# Recognition of a strand and its neighboring loops by a nanobody

The site on the bacterial UPF0213 protein EH105704_02_02120 posed a problem of mixed chemistry. It combined a β-strand with short helical stretches and loops, placing hydrophobic groups among charged side chains and exposed backbone. To cover such a surface, a binder must replace the hydrogen bonds that its polar groups otherwise make with water.

Target sequence: MNCWFLYLIRTADNRLYTGITTDTQRRLLQHQAGKGARALRGKGELTMVFTEKIGERSLALRIEYRIKQLPKQEKERLVAGEVALTDLFADLPAPAIRND

Starting nanobody (VHH) sequence: EVQLVESGGGVVQPGGSLRLSCAASGFTFSDYAMYWYRQAAGIERELIASITYRGRTRYVDSVKGRFTISRDNSENTMYLQMNSLRAEDTGLYYCAKLANPRGGGFYVSAEEFDVWGQGTLVTVSS

Modelled complex:
């Protein structure tokens, strides 16, 4: 039913956290309320700086694993649009076109 | 007040060209990624193209090679140059901005956009 997104959250001390979710706004609110990842608790203001629709959960999990292993500089390039997910994953299909 | 105002739509024959503008006000335009969407009658809005806050562009396959997105940060304006227009390009064209500055992504969630323009109509007919 739900489409999975890859997201990156920037912390107040300028670190990038990688995750996946079916609802980016709900997940950000969970993290800000301290109900999400422990790594994000007590990190001040959280800003969702990257989202990308992926599709199936299994694909999203594989992408999340790979993105988490990137050095920060490469994650920054992804956020800035200097590299696309399709540049990093040759077999990444276009997601369903419903963008609402 | 944050506003986006599209202009440049009109009626054109197949094979023709149009240039759309999206004039922005009320925010620091140069900090935000900007997006073009279109909506044909009876269909959900579809993503067409994006331009990042650093000026990098991305397009869906159906418009690659025909459409060019650009921005002029000194005029707070984004553009869409549309060439080789086809009947299926007919629709209402919208610009949108991401809510958060210095963010990205192409196939973003609709909730990530906080401001949309009212749209400009493009009709491609013989």
């Amino acid at each position: 039913m739900n489409c999975w997104f890859l997201y990156l959250i920037r912390t107040a001390d300028n670190r990038l956290y990688t995750g996946i979710t079916t609802d980016t706004q709900r997940r950000l609110l969970q993290h800000q309320a301290g109900k999400g990842a422990r790594a994000l608790r007590g990190k001040g203001e959280l800003t969702m700086v990257f989202t990308e629709k992926i599709g199936e959960r299994s694909l999203a999990l594989r992408i999340e694993y790979r993105i988490k292993q990137l050095p920060k500089q490469e994650k920054e390039r992804l956020v800035a649009g200097e590299v696309a997910l399709t540049d990093l994953f040759a077999d990444l299909p276009a997601p369903a076109i419903r963008n609402d | 007040e944050v506003q986006l105002v599209e202009s440049g739509g009109g009626v054109v024959q197949p094979g023709g060209s149009l240039r759309l503008s999206c004039a922005a006000s009320g925010f620091t335009f140069s900090d935000y990624a900007m997006y073009w969407y279109r909506q044909a009658a009876g269909i959900e809005r579809e993503l067409i193209a994006s331009i990042t806050y650093r000026g990098r562009t991305r397009y869906v396959d159906s418009v690659k090679g025909r459409f060019t997105i650009s921005r002029d940060n000194s005029e707070n304006t984004m553009y869409l140059q549309m060439n080789s227009l086809r009947a299926e390009d007919t629709g209402l064209y919208y610009c949108a901005k991401l809510a958060n500055p210095r963010g990205g992504g192409f196939y973003v969630s609709a909730e990530e956009f906080d401001v949309w323009g009212q749209g400009t109509l493009v009709t491609v007919s013989s």

Residues are numbered sequentially along each chain, without an antibody numbering scheme. All structures were modeled, and their implications for binding are estimates that no experiment has checked.

The nanobody's CDR3 loop ran along the target strand from Thr47 to Lys53, while its CDR2 loop met the target around Ala80 to Glu82. Each design carried one nanobody mutation and was compared with the template, the best design up to that point.

## Side chains of CDR3 and CDR2

The first design changed valine 108, which grazed target Phe5 and Thr51, to serine. The mutation was predicted to be deleterious. Serine kept only the faint contact with Thr51, suggesting that even light hydrophobic cover was useful here.

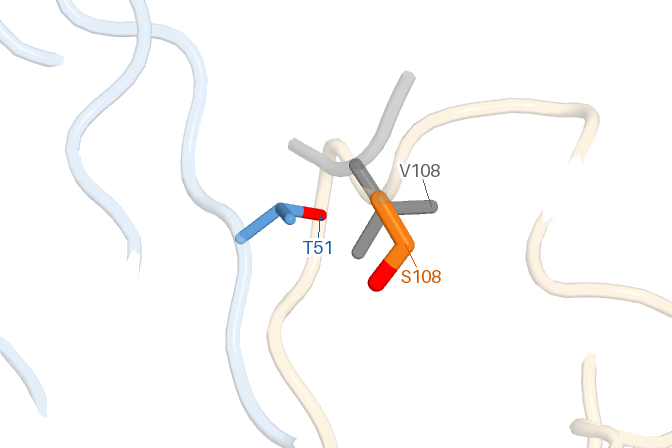
Valine 108 to serine near target Thr51, with the old side chain gray, the new one orange and the target blue. Throughout, dashed lines are the polar contacts of just the one model drawn; the discussion ignores those that don't recur across predictions.

In CDR2, threonine 52 rested against target Ala80 and hydrogen-bonded to its backbone. Mutation to aspartate was predicted to be strongly deleterious. The complex could not be modeled reliably, perhaps because a carboxylate cannot donate a hydrogen bond and is costly to bury.

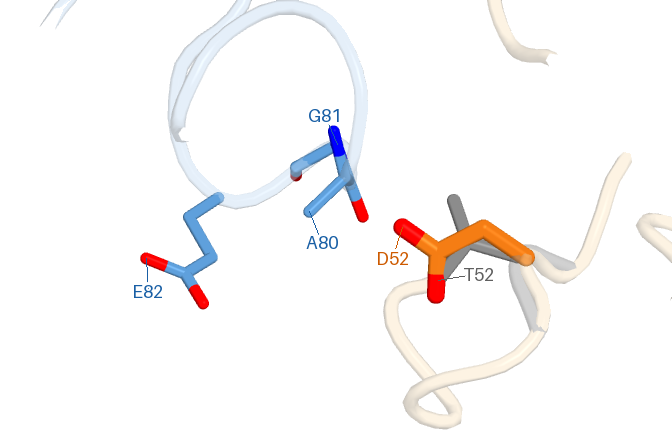
Threonine 52 to aspartate, overlaid on the template's pose, with target Ala80, Gly81 and Glu82.

Tyrosine 107 to phenylalanine removed a hydroxyl from a CDR3 residue that lay against target Lys53 and paired with its backbone. A deleterious effect was predicted. The resulting pose was uncertain, so the hydroxyl's apparent value could not be traced to a contact.

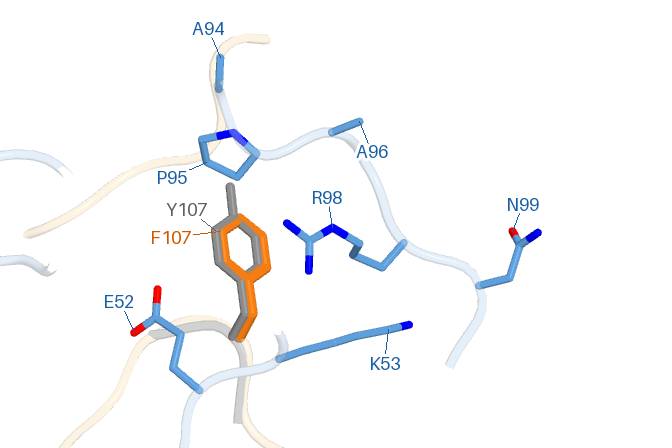
Tyrosine 107 to phenylalanine among target residues including Glu52, Lys53 and Pro95.

Glutamate 111, which leaned on target Gln25, was changed to serine. This mutation was predicted to be beneficial, and the design became the template. Serine only brushed target Thr24 and Gln25, so the gain may have come from removing a large, charged group that had no salt-bridge partner.

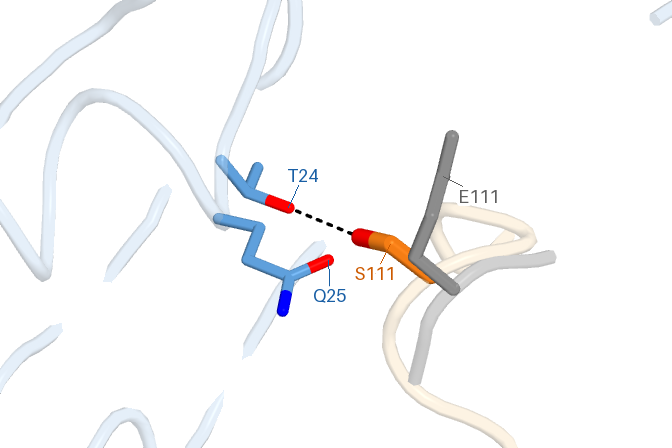
Glutamate 111 to serine beside target Thr24 and Gln25.

## CDR3 along the target strand

Glycine 104 to asparagine added a side chain where the nanobody backbone hydrogen-bonded to that of target Val49 and Thr51. The predicted effect was strongly deleterious. No dependable pose emerged, and the pairing plausibly needed glycine's small size or conformational freedom.

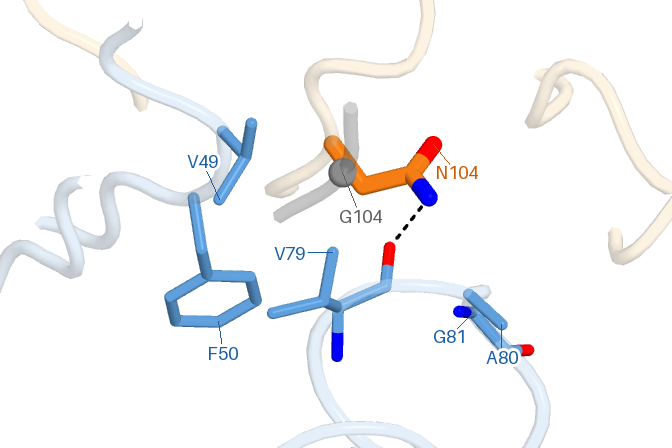
Glycine 104 to asparagine near target Val49, Phe50 and Val79 to Gly81.

In this template, tyrosine 107 touched target Pro95 as well as Lys53. Its replacement by glutamate was predicted to be strongly deleterious. The nanobody's placement became doubtful, possibly because a flexible, charged chain could not supply the ring's broad packing surface.

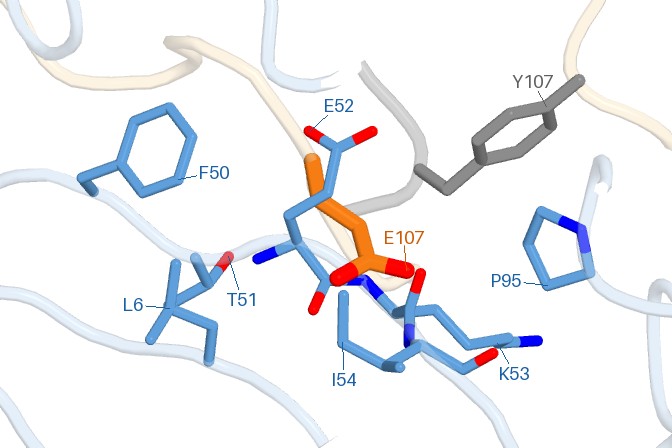
Tyrosine 107 to glutamate, overlaid on the template's pose, near target Glu52, Lys53 and Pro95.

Tyrosine 107 to aspartate put a shorter acid in place of the same ring. It too was predicted to be strongly deleterious, with no trustworthy pose. Both acids fared worse than phenylalanine had, suggesting that losing the ring or adding negative charge cost more than losing the hydroxyl alone.

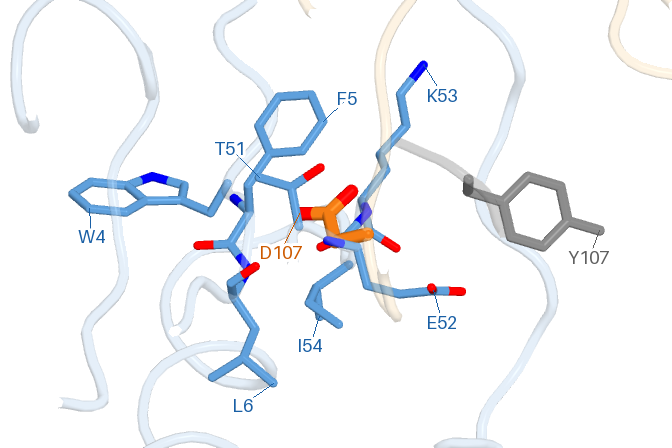
Tyrosine 107 to aspartate, overlaid on the template's pose, near target Phe5, Glu52 and Lys53.

Arginine 102, in marginal contact with target Val49 and Val79, was mutated to tyrosine. The change was predicted to be deleterious. Tyrosine skimmed only Val79, and nanobody Gly104 lost its backbone hydrogen bond to target Thr51, as though the ring had disturbed the nearby pairing.

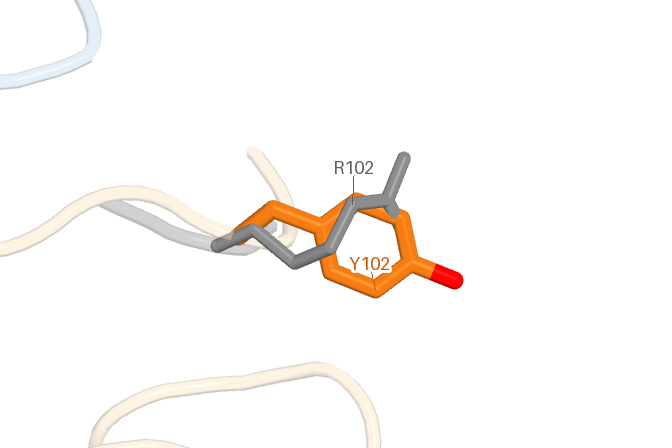
Arginine 102 to tyrosine, with no target residue close enough to be drawn.

Asparagine 100 sat against target Thr47 and hydrogen-bonded to the backbone of Met48. Leucine in its place was predicted to be strongly deleterious. The binding geometry was unresolved, but leucine is similar in size and lacks the amide, making the hydrogen bond a likely loss.

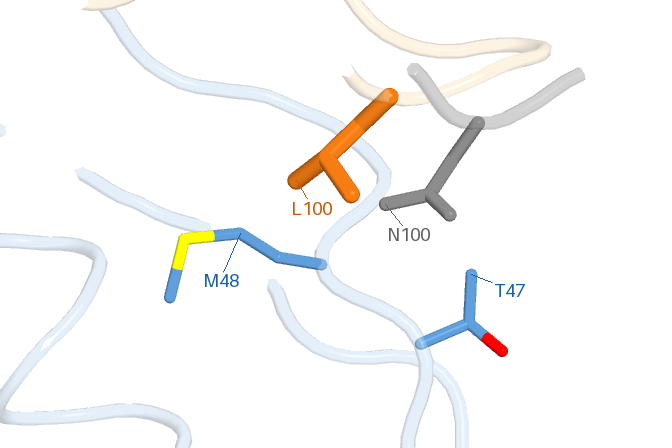
Asparagine 100 to leucine beside target Thr47 and Met48.

Glycine 104 to arginine again altered the residue paired with target Val49 and Thr51. Like asparagine, arginine was predicted to be strongly deleterious and gave no reliable complex. That two such different side chains behaved alike pointed to limits of space or backbone shape.

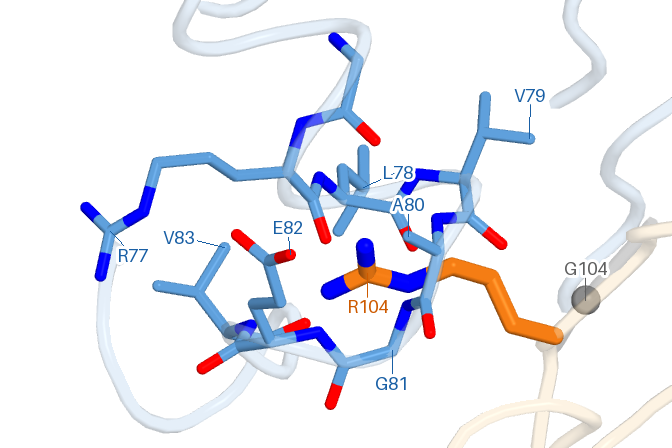
Glycine 104 to arginine, overlaid on the template's pose, with target Glu76 through Val83.

## The CDR2 patch and the length of CDR3

Arginine 56 of CDR2 lay over target Gly81 and Glu82, hydrogen-bonded to the Glu82 backbone and formed a salt bridge with target Asp87. Mutation to tyrosine was predicted to be strongly beneficial and was carried into the template. Tyrosine kept the packing without either polar bond. Nanobody Thr52 gained packing against target Ala80, while nanobody Arg54 lost its salt bridge to Glu82. A flat ring over the exposed glycine may have been worth more than solvent-exposed charge pairs.

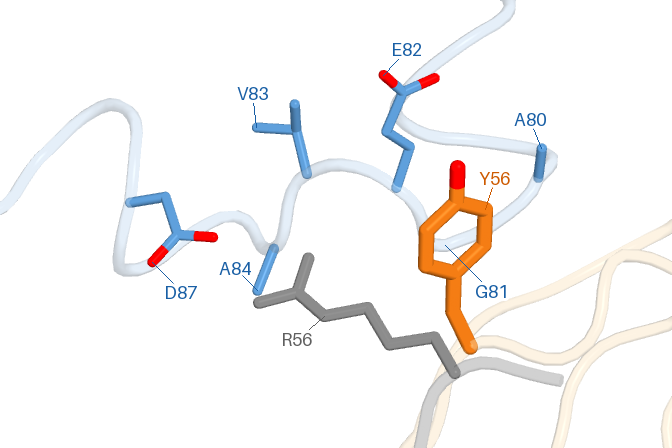
Arginine 56 to tyrosine with target Ala80 through Ala84 and Asp87.

Arginine 102 to lysine preserved the charge of a residue at the fringe of target Val49 and Val79. The mutation was predicted to be neutral and was not retained. Lysine made the same slight contacts, so a flexible cation seemed easier to accommodate than tyrosine.

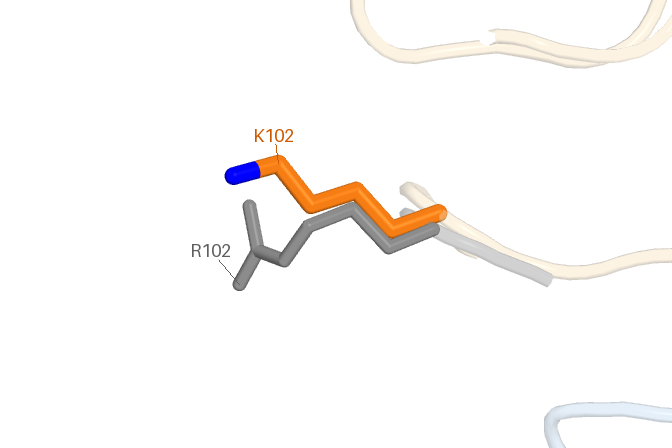
Arginine 102 to lysine, with no target residue near enough to appear.

Serine 111, lightly touching target Thr24 and Gln25, became threonine in the next design. With a neutral effect predicted, the template kept serine. The contacts were unchanged, consistent with either small, uncharged side chain suiting this position.

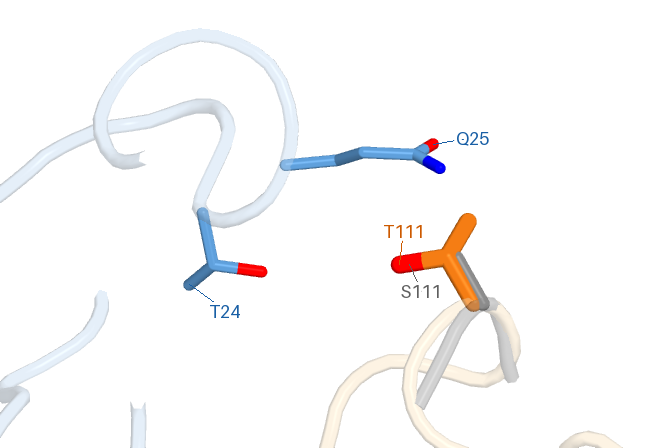
Serine 111 to threonine beside target Thr24 and Gln25.

Glycine 105 to alanine added a methyl group where CDR3 skimmed target Phe50, Thr51 and Glu52. This was predicted to be strongly deleterious. The model gave no convincing arrangement, perhaps because the methyl crowded the strand or restricted the loop's shape.

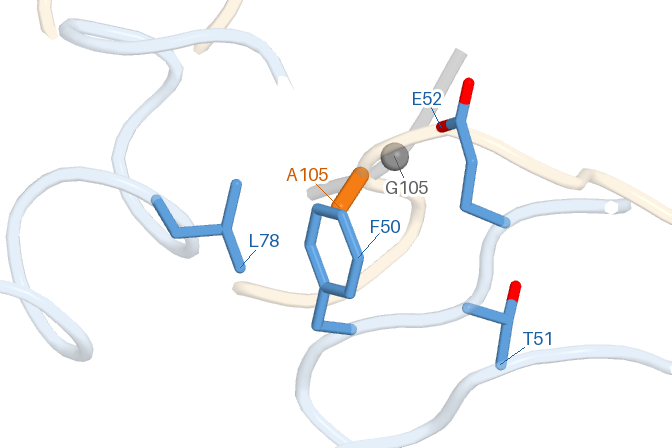
Glycine 105 to alanine, overlaid on the template's pose, with target Phe50, Thr51, Glu52 and Leu78.

Serine 109, which rested on target Phe5, was changed to arginine. The predicted effect was neutral, and serine stayed. Arginine maintained that contact and added a hydrogen bond to the backbone of target Thr22, a gain possibly offset by the cost of ordering a long side chain.

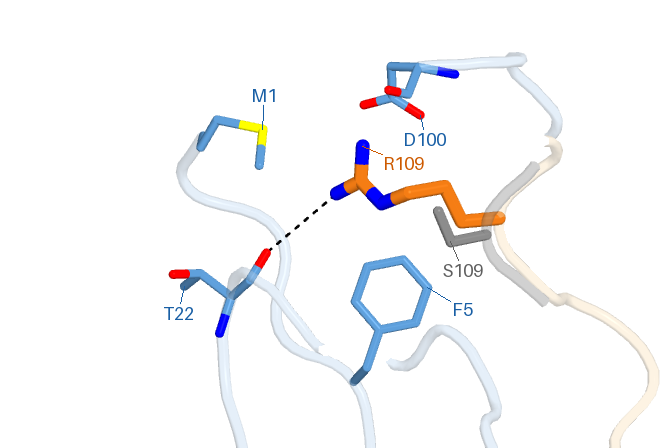
Serine 109 to arginine with target Met1, Phe5, Thr22 and Asp100.

## The helix end and the adjacent strand

Threonine 52 to arginine replaced the residue that packed against and hydrogen-bonded to target Ala80, at the end of a helix. The mutation was predicted to be deleterious. Arginine contacted target Ala80 and Gly81 but lacked the hydrogen bond. Together with the aspartate design, this suggested a preference for a compact, neutral donor.

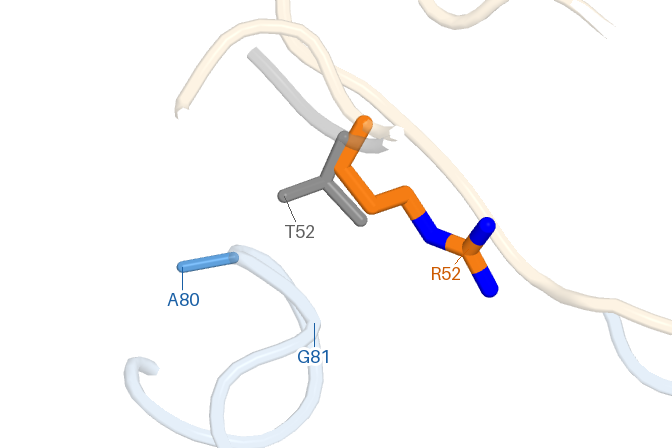
Threonine 52 to arginine beside target Ala80 and Gly81.

Tyrosine 107 to aspartate recurred on the current template, where the tyrosine lay against target Glu52 and Lys53 and paired with the latter's backbone. Again it was predicted to be strongly deleterious. The pose remained indeterminate, so the altered CDR2 apparently could not compensate.

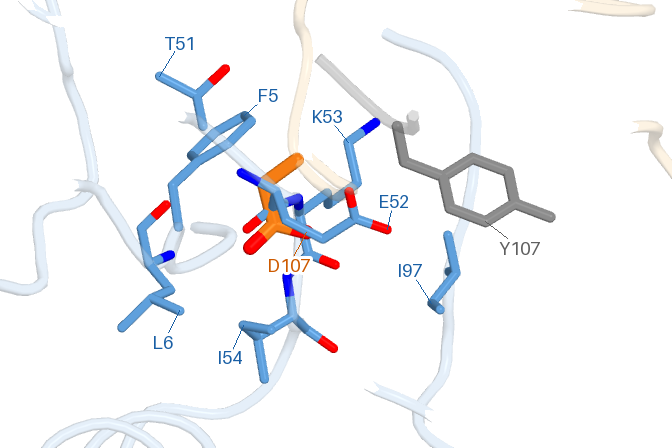
Tyrosine 107 to aspartate, overlaid on the template's pose, near target Glu52, Lys53 and Ile97.

Phenylalanine 106, whose backbone hydrogen-bonded to target Glu52, was enlarged to tryptophan. A strongly deleterious effect was predicted, and the nanobody could not be placed with confidence. The backbone contact alone did not explain this, although the larger ring may have distorted the loop.

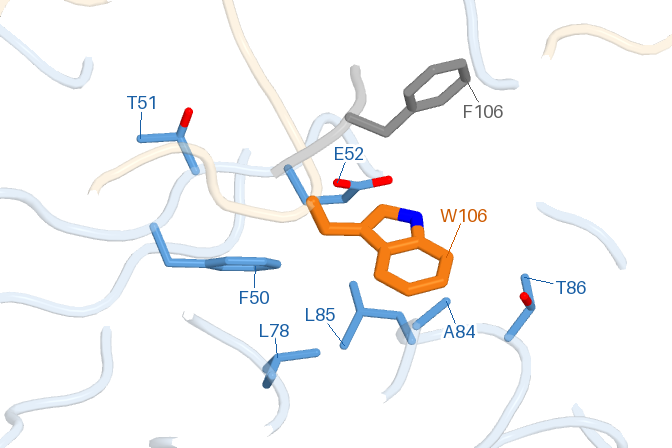
Phenylalanine 106 to tryptophan, overlaid on the template's pose, near target Phe50, Glu52 and Ala84.

Glycine 103 to alanine added a methyl group to a residue that scarcely reached target Val49 and Val79. The mutation was predicted to be beneficial and entered the template. Alanine packed against Val49, while nanobody Ser109 gained packing and a hydrogen bond with target Thr24, plus a hydrogen bond from its own backbone to target Thr51. The added hydrophobic contact may have helped seat the whole loop.

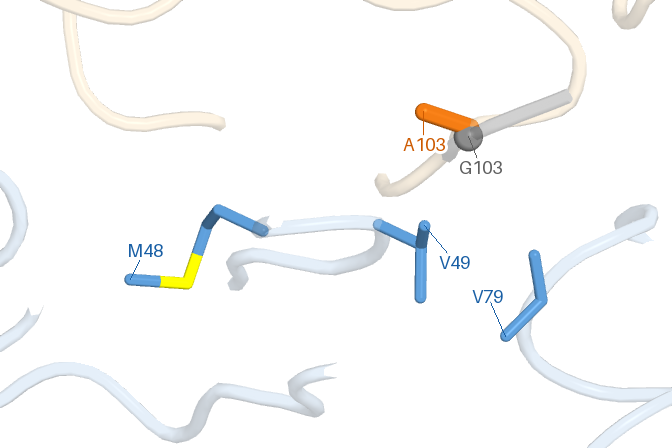
Glycine 103 to alanine with target Met48, Val49 and Val79.

## The assembled interface

The best design combined glutamate 111 to serine, arginine 56 to tyrosine and glycine 103 to alanine. Together these were predicted to be strongly beneficial relative to the start, and the interface was modeled with confidence.

Final nanobody sequence: EVQLVESGGGVVQPGGSLRLSCAASGFTFSDYAMYWYRQAAGIERELIASITYRGYTRYVDSVKGRFTISRDNSENTMYLQMNSLRAEDTGLYYCAKLANPRAGGFYVSASEFDVWGQGTLVTVSS

In this model, nanobody Ser111 hydrogen-bonded to target Thr24, and nanobody Arg58 formed a salt bridge with target Glu52, as it had at the start. The target's tail also took part, its Arg98 meeting framework Glu44 and its Asp100 meeting Ala110 of CDR3.

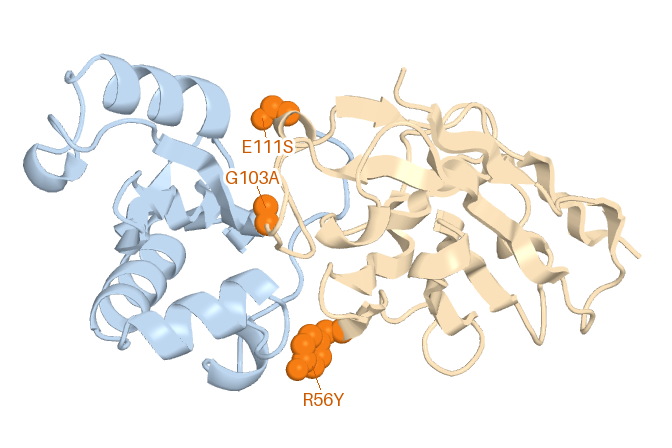
The whole final complex, with the target pale blue, the nanobody pale orange and the side chains that differ from the start as orange spheres.

## What the site asked of a binder

The predictions favored a CDR3 whose backbone paired with the target strand through nanobody positions 104 and 107. They favored glycine at 104 and 105, phenylalanine at 106 and tyrosine at 107, supported by a hydrogen-bonding asparagine at 100 and a small hydrophobic alanine at 103. In CDR2, they favored threonine at 52 for the backbone of target Ala80, and tyrosine at 56 over target Gly81 and Glu82.

Other nanobody positions allowed some choice: arginine or lysine at 102, serine or arginine at 109, and serine or threonine at 111. The changes predicted to weaken binding were side chains at 104 or 105, acids or loss of the hydroxyl at 107, charge at 52, leucine at 100, tyrosine at 102, a larger ring at 106, and serine in place of the hydrophobic valine at 108.